Substitutions in an antibody Fv against a cupin domain

The target was a bacterial cupin type-2 domain-containing protein.

Target sequence: MKINHSSHEANRTEMEASMFHVIPRSEQKQSPNRTILFEGGRYGAPISLFLMDAEPGQGPALHVHPYPETWIVHSGEAEFTVGEQTIKGEAGDIIVVDPETPHRFVNTGTTRLEMTCIHASDHVIQTWL

Starting Fv, with VH and VL each numbered sequentially: VH: QVQLQQSGPRLVRPSQTLSLTCAISGDPNSILSYPWSWIRQSPSRGLEWLGRTLSFFLEKNEYAVSVKSRITVNPDTSRNQFTLQLNSVTPEDTALYYCARLGPGTSKHGENYWGQGTLVTVSS VL: QSALTQPASVSGSPGQSITISCTGTSSILYFSLSVTWYQQHPDKAPKVLLYYVSRRSSGVSSRFSGSKSGNTASLTISGLQAEDQADYHCSSVADSSEIVFGGGTKLTVL

Backbone model:
């Protein structure tokens, strides 16, 4: 088994023989809103992630997925919309959203909101509402 | 209060590119926090959604299948505006064009906002 | 051909209630979550009346109400007034995340 720290696209043949993959931070595509997307399908992982770093007032529009989503709040505070309910969340909270449930969140605090959004799918599937 | 102001040419020749701009004022949030849409309206086809900008996530813009091969919608954060480019137009692209922030996606009260409309005629 | 079907026209007299239907096809997976109703007066942009089938937008009179049954959403206008004369459109979100509009309904107040 060969350990290969070059997980960059130029070494894909070696990655197929590897026990693990490293995605260096410098290769992680970050949106202008500082969001990072990881889709696990390329690596054989059955999940996808959004790494969120939202300023006050920021958050995604309402949407749905055909799979469950789990939110982990690392720092800051947010207002979550899930179905017809609104709940407040803060650092340390874990929120699970069932499939086909309309949802969004928004940073309602005065500091950055850092969250991980875990999608139970190897790629993101969503419908904006 | 959010206002959308449209600009661009009202007459375009067949085979050219239709280009419209929608300037946003009165919105304290980043243009990238919302999906922004272009819609057109004609007597024969009614209201047609054409496409929208990438919102908060890293996903690509979404376009209606009917125009997907010819359309580009781009945000411009430096000018707080977004644009429509529709390539290779024909007379069937003659319509009243609107930009809009369609809700209720981020709206607390179900509001959405529409530009004033631009009647674009495609003819020789 | 629209994936959402509306009657081309409806009419009513002042004080009556009228109902406008919007029927979707099976390709509108999230129909019951995303039906929006718009009012459009001549030479004006559409204005949202209802979203999520039955929720009224801010400032919209309680005379406007919405409901659904199966793949048909309904807009009901009670206590019909002359200023209600307008075009009415429904929209929903297709499986592809495309926003689709119905063909529109012209309401005439007699």

All structures and binding outcomes here were predicted by computer, not measured.

1. Summary for VH F56N with VH F57Q: a large predicted setback. In the parent, VH Phe56 lay against target Asn33, Met52 and the Gln58 to Pro60 loop, while VH Phe57 met target Phe50, Met52, Pro60, His63 and Trp128. With amides replacing both rings, the Fv could not be placed reliably, probably because too much hydrophobic packing was gone.

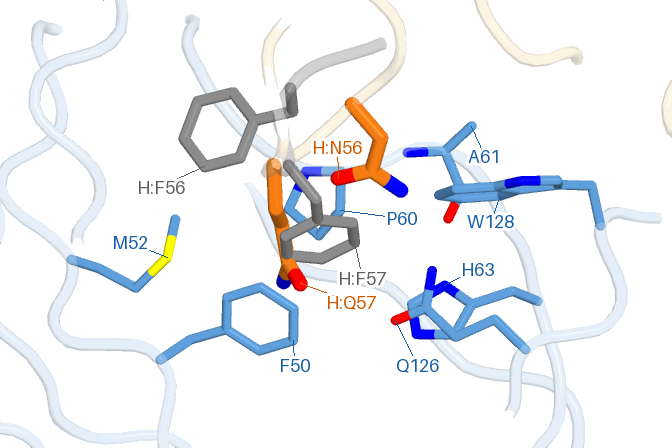
VH F56N and F57Q, with old side chains gray, new ones orange, and target residues including Phe50, Met52 and Trp128 blue. In every panel, a dashed line is a polar contact in that particular model; the description keeps to bonds found in a majority of the models.

2. It would seem that VH E59T left predicted affinity far lower. The glutamate had hydrogen-bonded to target Gln126, and the variant had no dependable binding mode. The shorter, uncharged threonine may have been unable to make that bond.

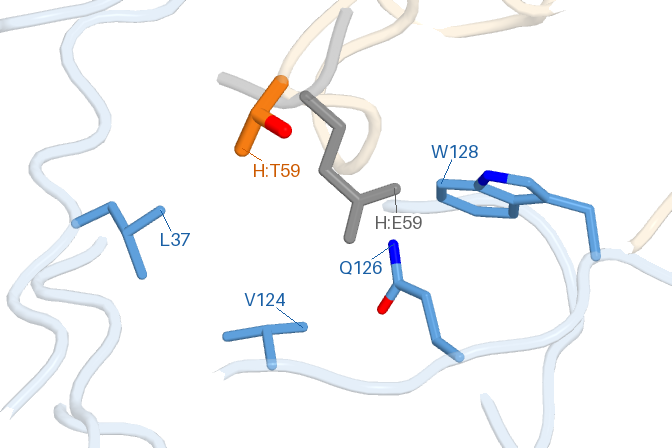
VH E59T laid onto the parent's pose, near target Leu37, Gln126 and Trp128.

3. The VH F56T variant was expected to bind much more weakly than the parent. Removing only the ring that covered target Asn33, Met52 and Pro60 was enough to make the complex uncertain, suggesting that a small polar side chain could not fill this site.

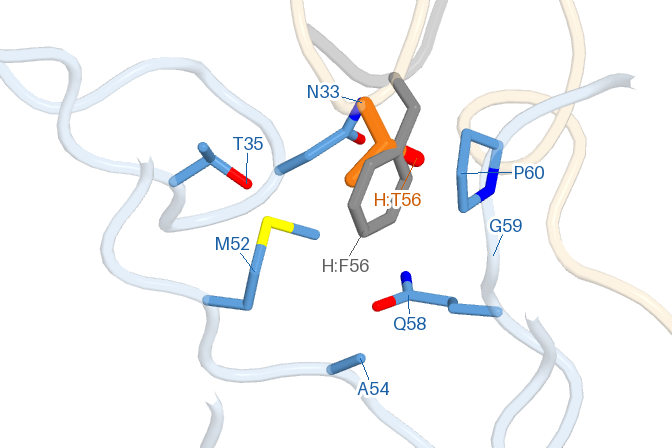
VH F56T beside target Asn33, Met52 and Pro60.

4. Summary for VL Y52M with VL S97N: a predicted improvement, and the new parent. VL Ser97 had only grazed the target's Gln126 to Trp128 stretch, whereas the longer asparagine hydrogen-bonded to the backbone of both those residues. VL Met52 kept the tyrosine's contact with target Leu62 and added Pro102. Either substitution could have outweighed the loss of the hydrogen bond between VL Tyr30 and target Glu100.

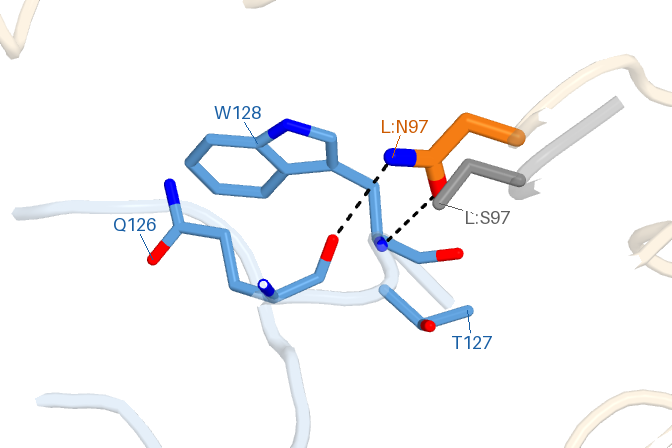
VL S97N alongside target Gln126, Thr127 and Trp128.

5. VH F56V with VL L33I appeared to leave computed affinity lower. VL Ile33 touched target Pro102 and Leu129 as leucine had, but VH Val56 met only target Ser31, giving up Asn33, Met52, Gly59 and Pro60. The Fv also shifted, and VH Leu54 and Phe57 came off target Trp128. Valine's small size was the likelier cause, though it was not tested alone.

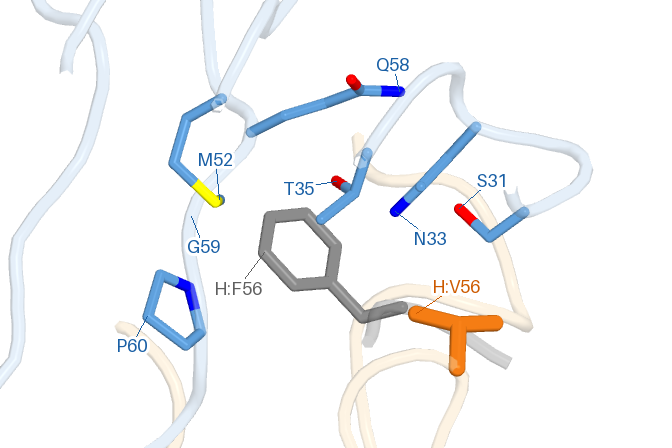
VH F56V with target Ser31, Asn33, Met52 and Pro60.

6. The VH L58P variant was predicted to bind more strongly than the parent and was carried forward. The leucine had rested on target Lys29 to Ser31, Ile36 and Leu37, yet proline made no lasting contact, so direct packing did not explain the gain. Among other rearrangements, VH Phe57 gained target Lys29, VH Pro35 moved from target Ala61 to Trp128, and VH Tyr34 took up Ala61. Proline restricts the backbone and may have favored a useful CDR-H2 shape.

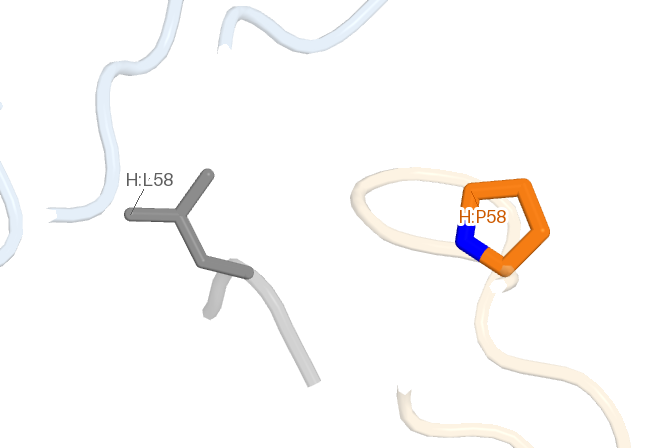
VH L58P with the parent laid onto the variant's pose and no target residue near enough to draw.

7. Summary for VH N29S with VL V35L: an improvement in modelled binding, making this the parent. VH residue 29 stayed at the fringe, near target Gln58, and VL residue 35 had no persistent target contact before or after. VH Lys108 even lost a salt bridge to target Glu79, so the contacts left the gain unexplained.

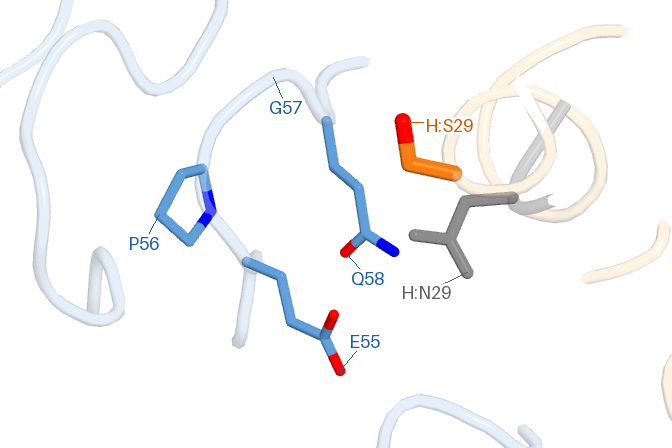
VH N29S near target Glu55 to Gln58.

8. It would seem that VH G105V with VH T106V left predicted affinity much lower. VH Thr106 had sat against target Ala61 and Arg104 and hydrogen-bonded to the Leu62 backbone. Valine, similar in shape but lacking the hydroxyl, only skimmed that patch, and VH Val105 lost glycine's faint contact with target Leu62. The missing hydroxyl, reduced loop flexibility or both could have been responsible.

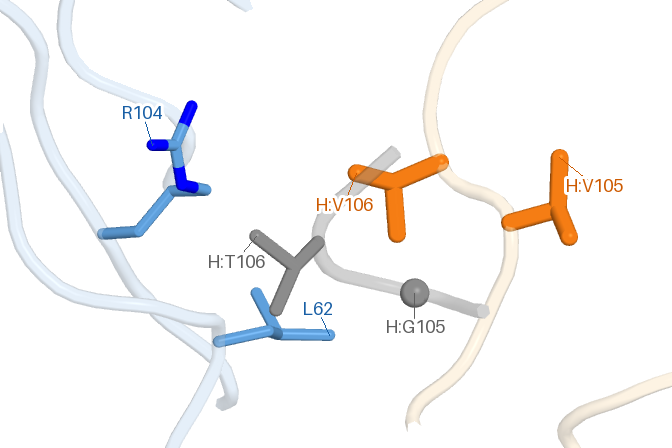
VH G105V and T106V near target Leu62 and Arg104, with the parent laid onto the variant's pose.

9. The variant with VH Y34R and F57H was expected to bind far more weakly than the parent. VH Phe57 had been nestled among target Lys29, Ser31, Thr35, Ile36, Leu37 and Phe50, and the smaller, more polar histidine kept only Leu37. VH Arg34 scarcely reached target Ala61, where tyrosine had packed. Both substitutions plausibly weakened nonpolar contact, and VH Thr106 also lost its bond to target Leu62.

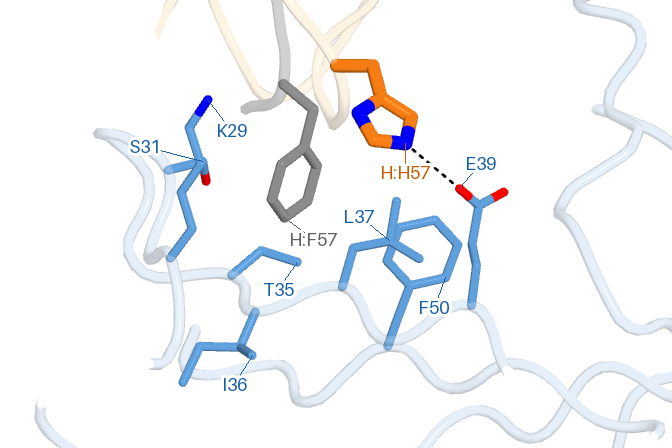
VH F57H with target Lys29, Ile36, Leu37 and Phe50.

10. Summary for VH F56L with VL S34D: a predicted setback. VH Leu56 touched target Ser31 instead of Asn33 and Met52, much as valine had, hinting that hydrophobicity without the flat ring was insufficient. VL Asp34 made fuller contact with target Leu129 than serine had, but put a charge beside a nonpolar side chain. VH Thr106 also let go of target Ala61 and Leu62.

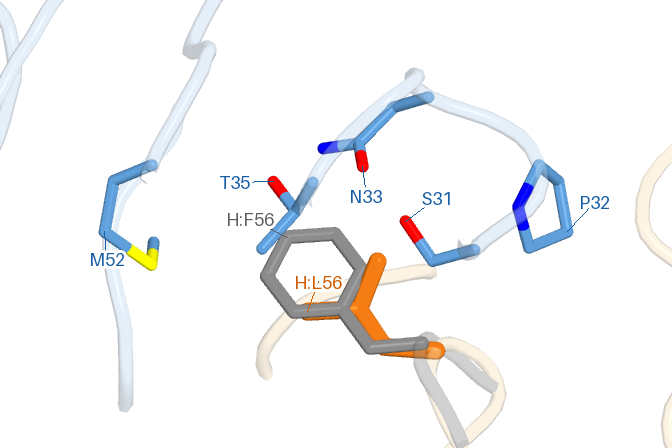
VH F56L beside target Ser31, Asn33 and Met52.

11. VL L29H with VL L33G seemed to leave computed affinity far lower. VL Leu33 had spanned target Pro102 and Leu129, while glycine, having no side chain, hardly met even Leu129. VL His29 gave up only a marginal contact with target Thr127, so the vacated hydrophobic patch was the more probable cause.

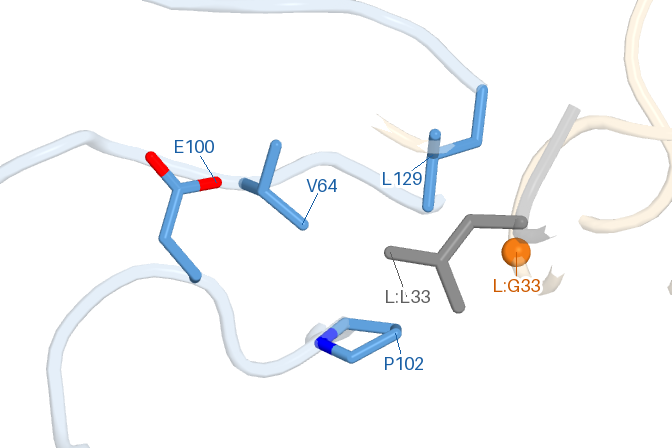
VL L33G with target Val64, Pro102 and Leu129.

12. The variant with VH P35W and F57Q was modelled as a much weaker binder than the parent. VH Trp35 kept proline's contact with target Trp128, but VH Gln57 merely brushed target Ser31, Phe50 and Gln126, again consistent with a need for the nonpolar ring. The salt bridge from VH Lys60 to target Glu39 and the bond from VH Thr106 to target Leu62 also disappeared. Tryptophan's bulk may have contributed.

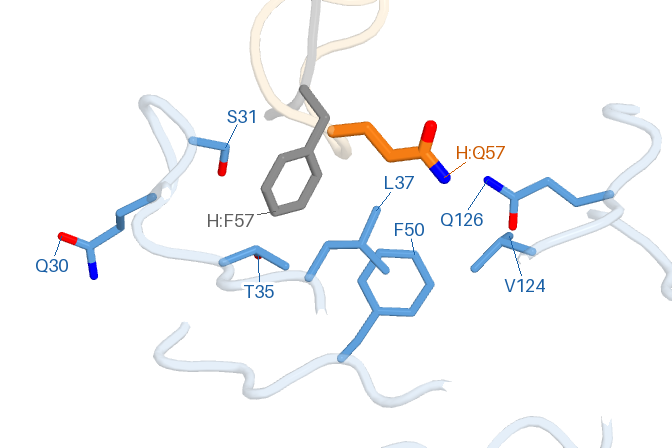
VH F57Q near target Ser31, Leu37, Phe50 and Gln126.

13. Summary for VL L29K: a setback in predicted binding. Lysine hydrogen-bonded to target Thr127, which leucine had only grazed. Across the interface, however, VH Phe57 lost target Ile36, and VH Thr106 lost target Ala61 and Leu62. Those losses apparently outweighed both the new bond and added packing by VH Pro104.

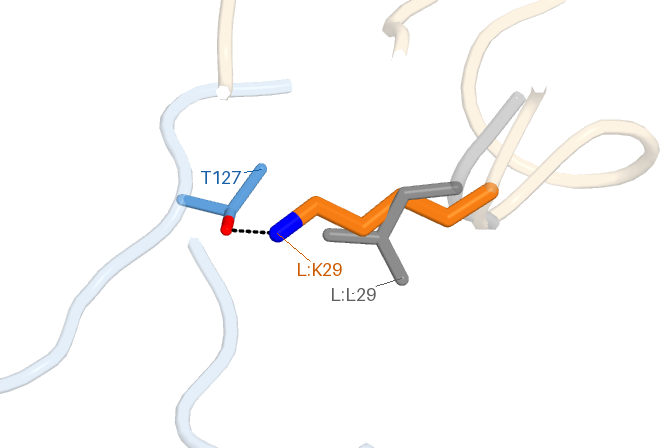
VL L29K beside target Thr127.

14. It would seem that VH S33W with VH K60H left predicted affinity about where it was, and the parent was retained. VH Ser33 had bonded to the backbone of target Gly59 and Ala61. Tryptophan kept the Ala61 bond, added one to Gln58, and spread over target Asn33, Met52, Ala54 and Pro60. Meanwhile, VH His60 lost the salt bridge to target Glu39, and VH Phe57 lost target Thr35, Ile36 and Phe50. Gains and losses may have cancelled.

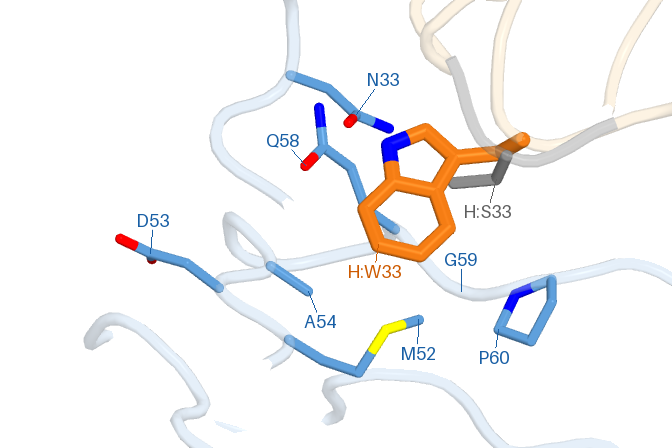
VH S33W with target Asn33, Met52, Gln58 and Pro60.

15. The variant with VH R52W and VL Y30W was expected to bind far more weakly than the parent. Local contacts did not explain this: VH Trp52 still met target Trp128, and VL Trp30 kept target Val64, Glu100 and Thr127, adding a hydrogen bond to the last. The larger rings may have disturbed the fit elsewhere, since VH Thr106 lost its hold on target Ala61 and Leu62.

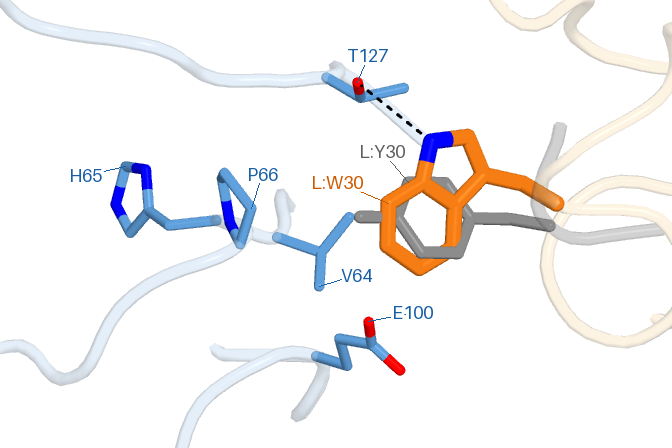
VL Y30W with target Val64, Glu100 and Thr127.

The best design overall was variant 7, which carried VH N29S and L58P together with VL V35L, Y52M and S97N. It was predicted to bind far better than the starting Fv, with a confidently modelled interface.

Final sequence: VH: QVQLQQSGPRLVRPSQTLSLTCAISGDPSSILSYPWSWIRQSPSRGLEWLGRTLSFFPEKNEYAVSVKSRITVNPDTSRNQFTLQLNSVTPEDTALYYCARLGPGTSKHGENYWGQGTLVTVSS VL: QSALTQPASVSGSPGQSITISCTGTSSILYFSLSLTWYQQHPDKAPKVLLYMVSRRSSGVSSRFSGSKSGNTASLTISGLQAEDQADYHCSSVADSNEIVFGGGTKLTVL

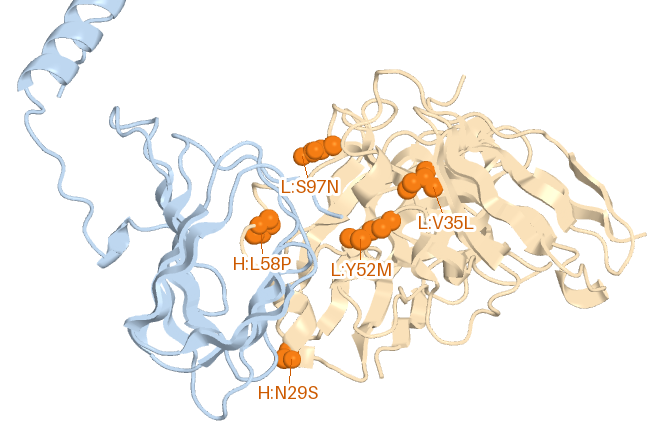
The final complex, with the target pale blue, the Fv pale orange and the substituted side chains as orange spheres.

For this target, the predictions favored phenylalanine at VH positions 56 and 57, the first against target Asn33 and Met52 and the second against the patch around Ile36, Leu37 and Phe50. Every variant replacing either ring fared worse, although only VH F56T was tested alone. They also favored VH Thr106 bonded to the target Leu62 backbone, a link that vanished in many weaker variants, even when the substitution was in another loop.

Around that core, the preferred design placed hydrophobic VL Leu33 over target Pro102 and Leu129, aromatic VL Tyr30 on target Val64, the amide of VL Asn97 along target Gln126 and Thr127, and positively charged VH Lys60 opposite target Glu39. VH Pro58 helped without any steady contact, while the other retained substitutions were supported only as pairs.

The predictions argued against shrinking the hydrophobic anchors or making them polar, against valines at VH 105 and 106 together, and against paired tryptophans at VH 52 and VL 30. An extra hydrogen bond was no guarantee of better predicted binding, particularly when VH Phe57 or Thr106 lost its grip at the same time.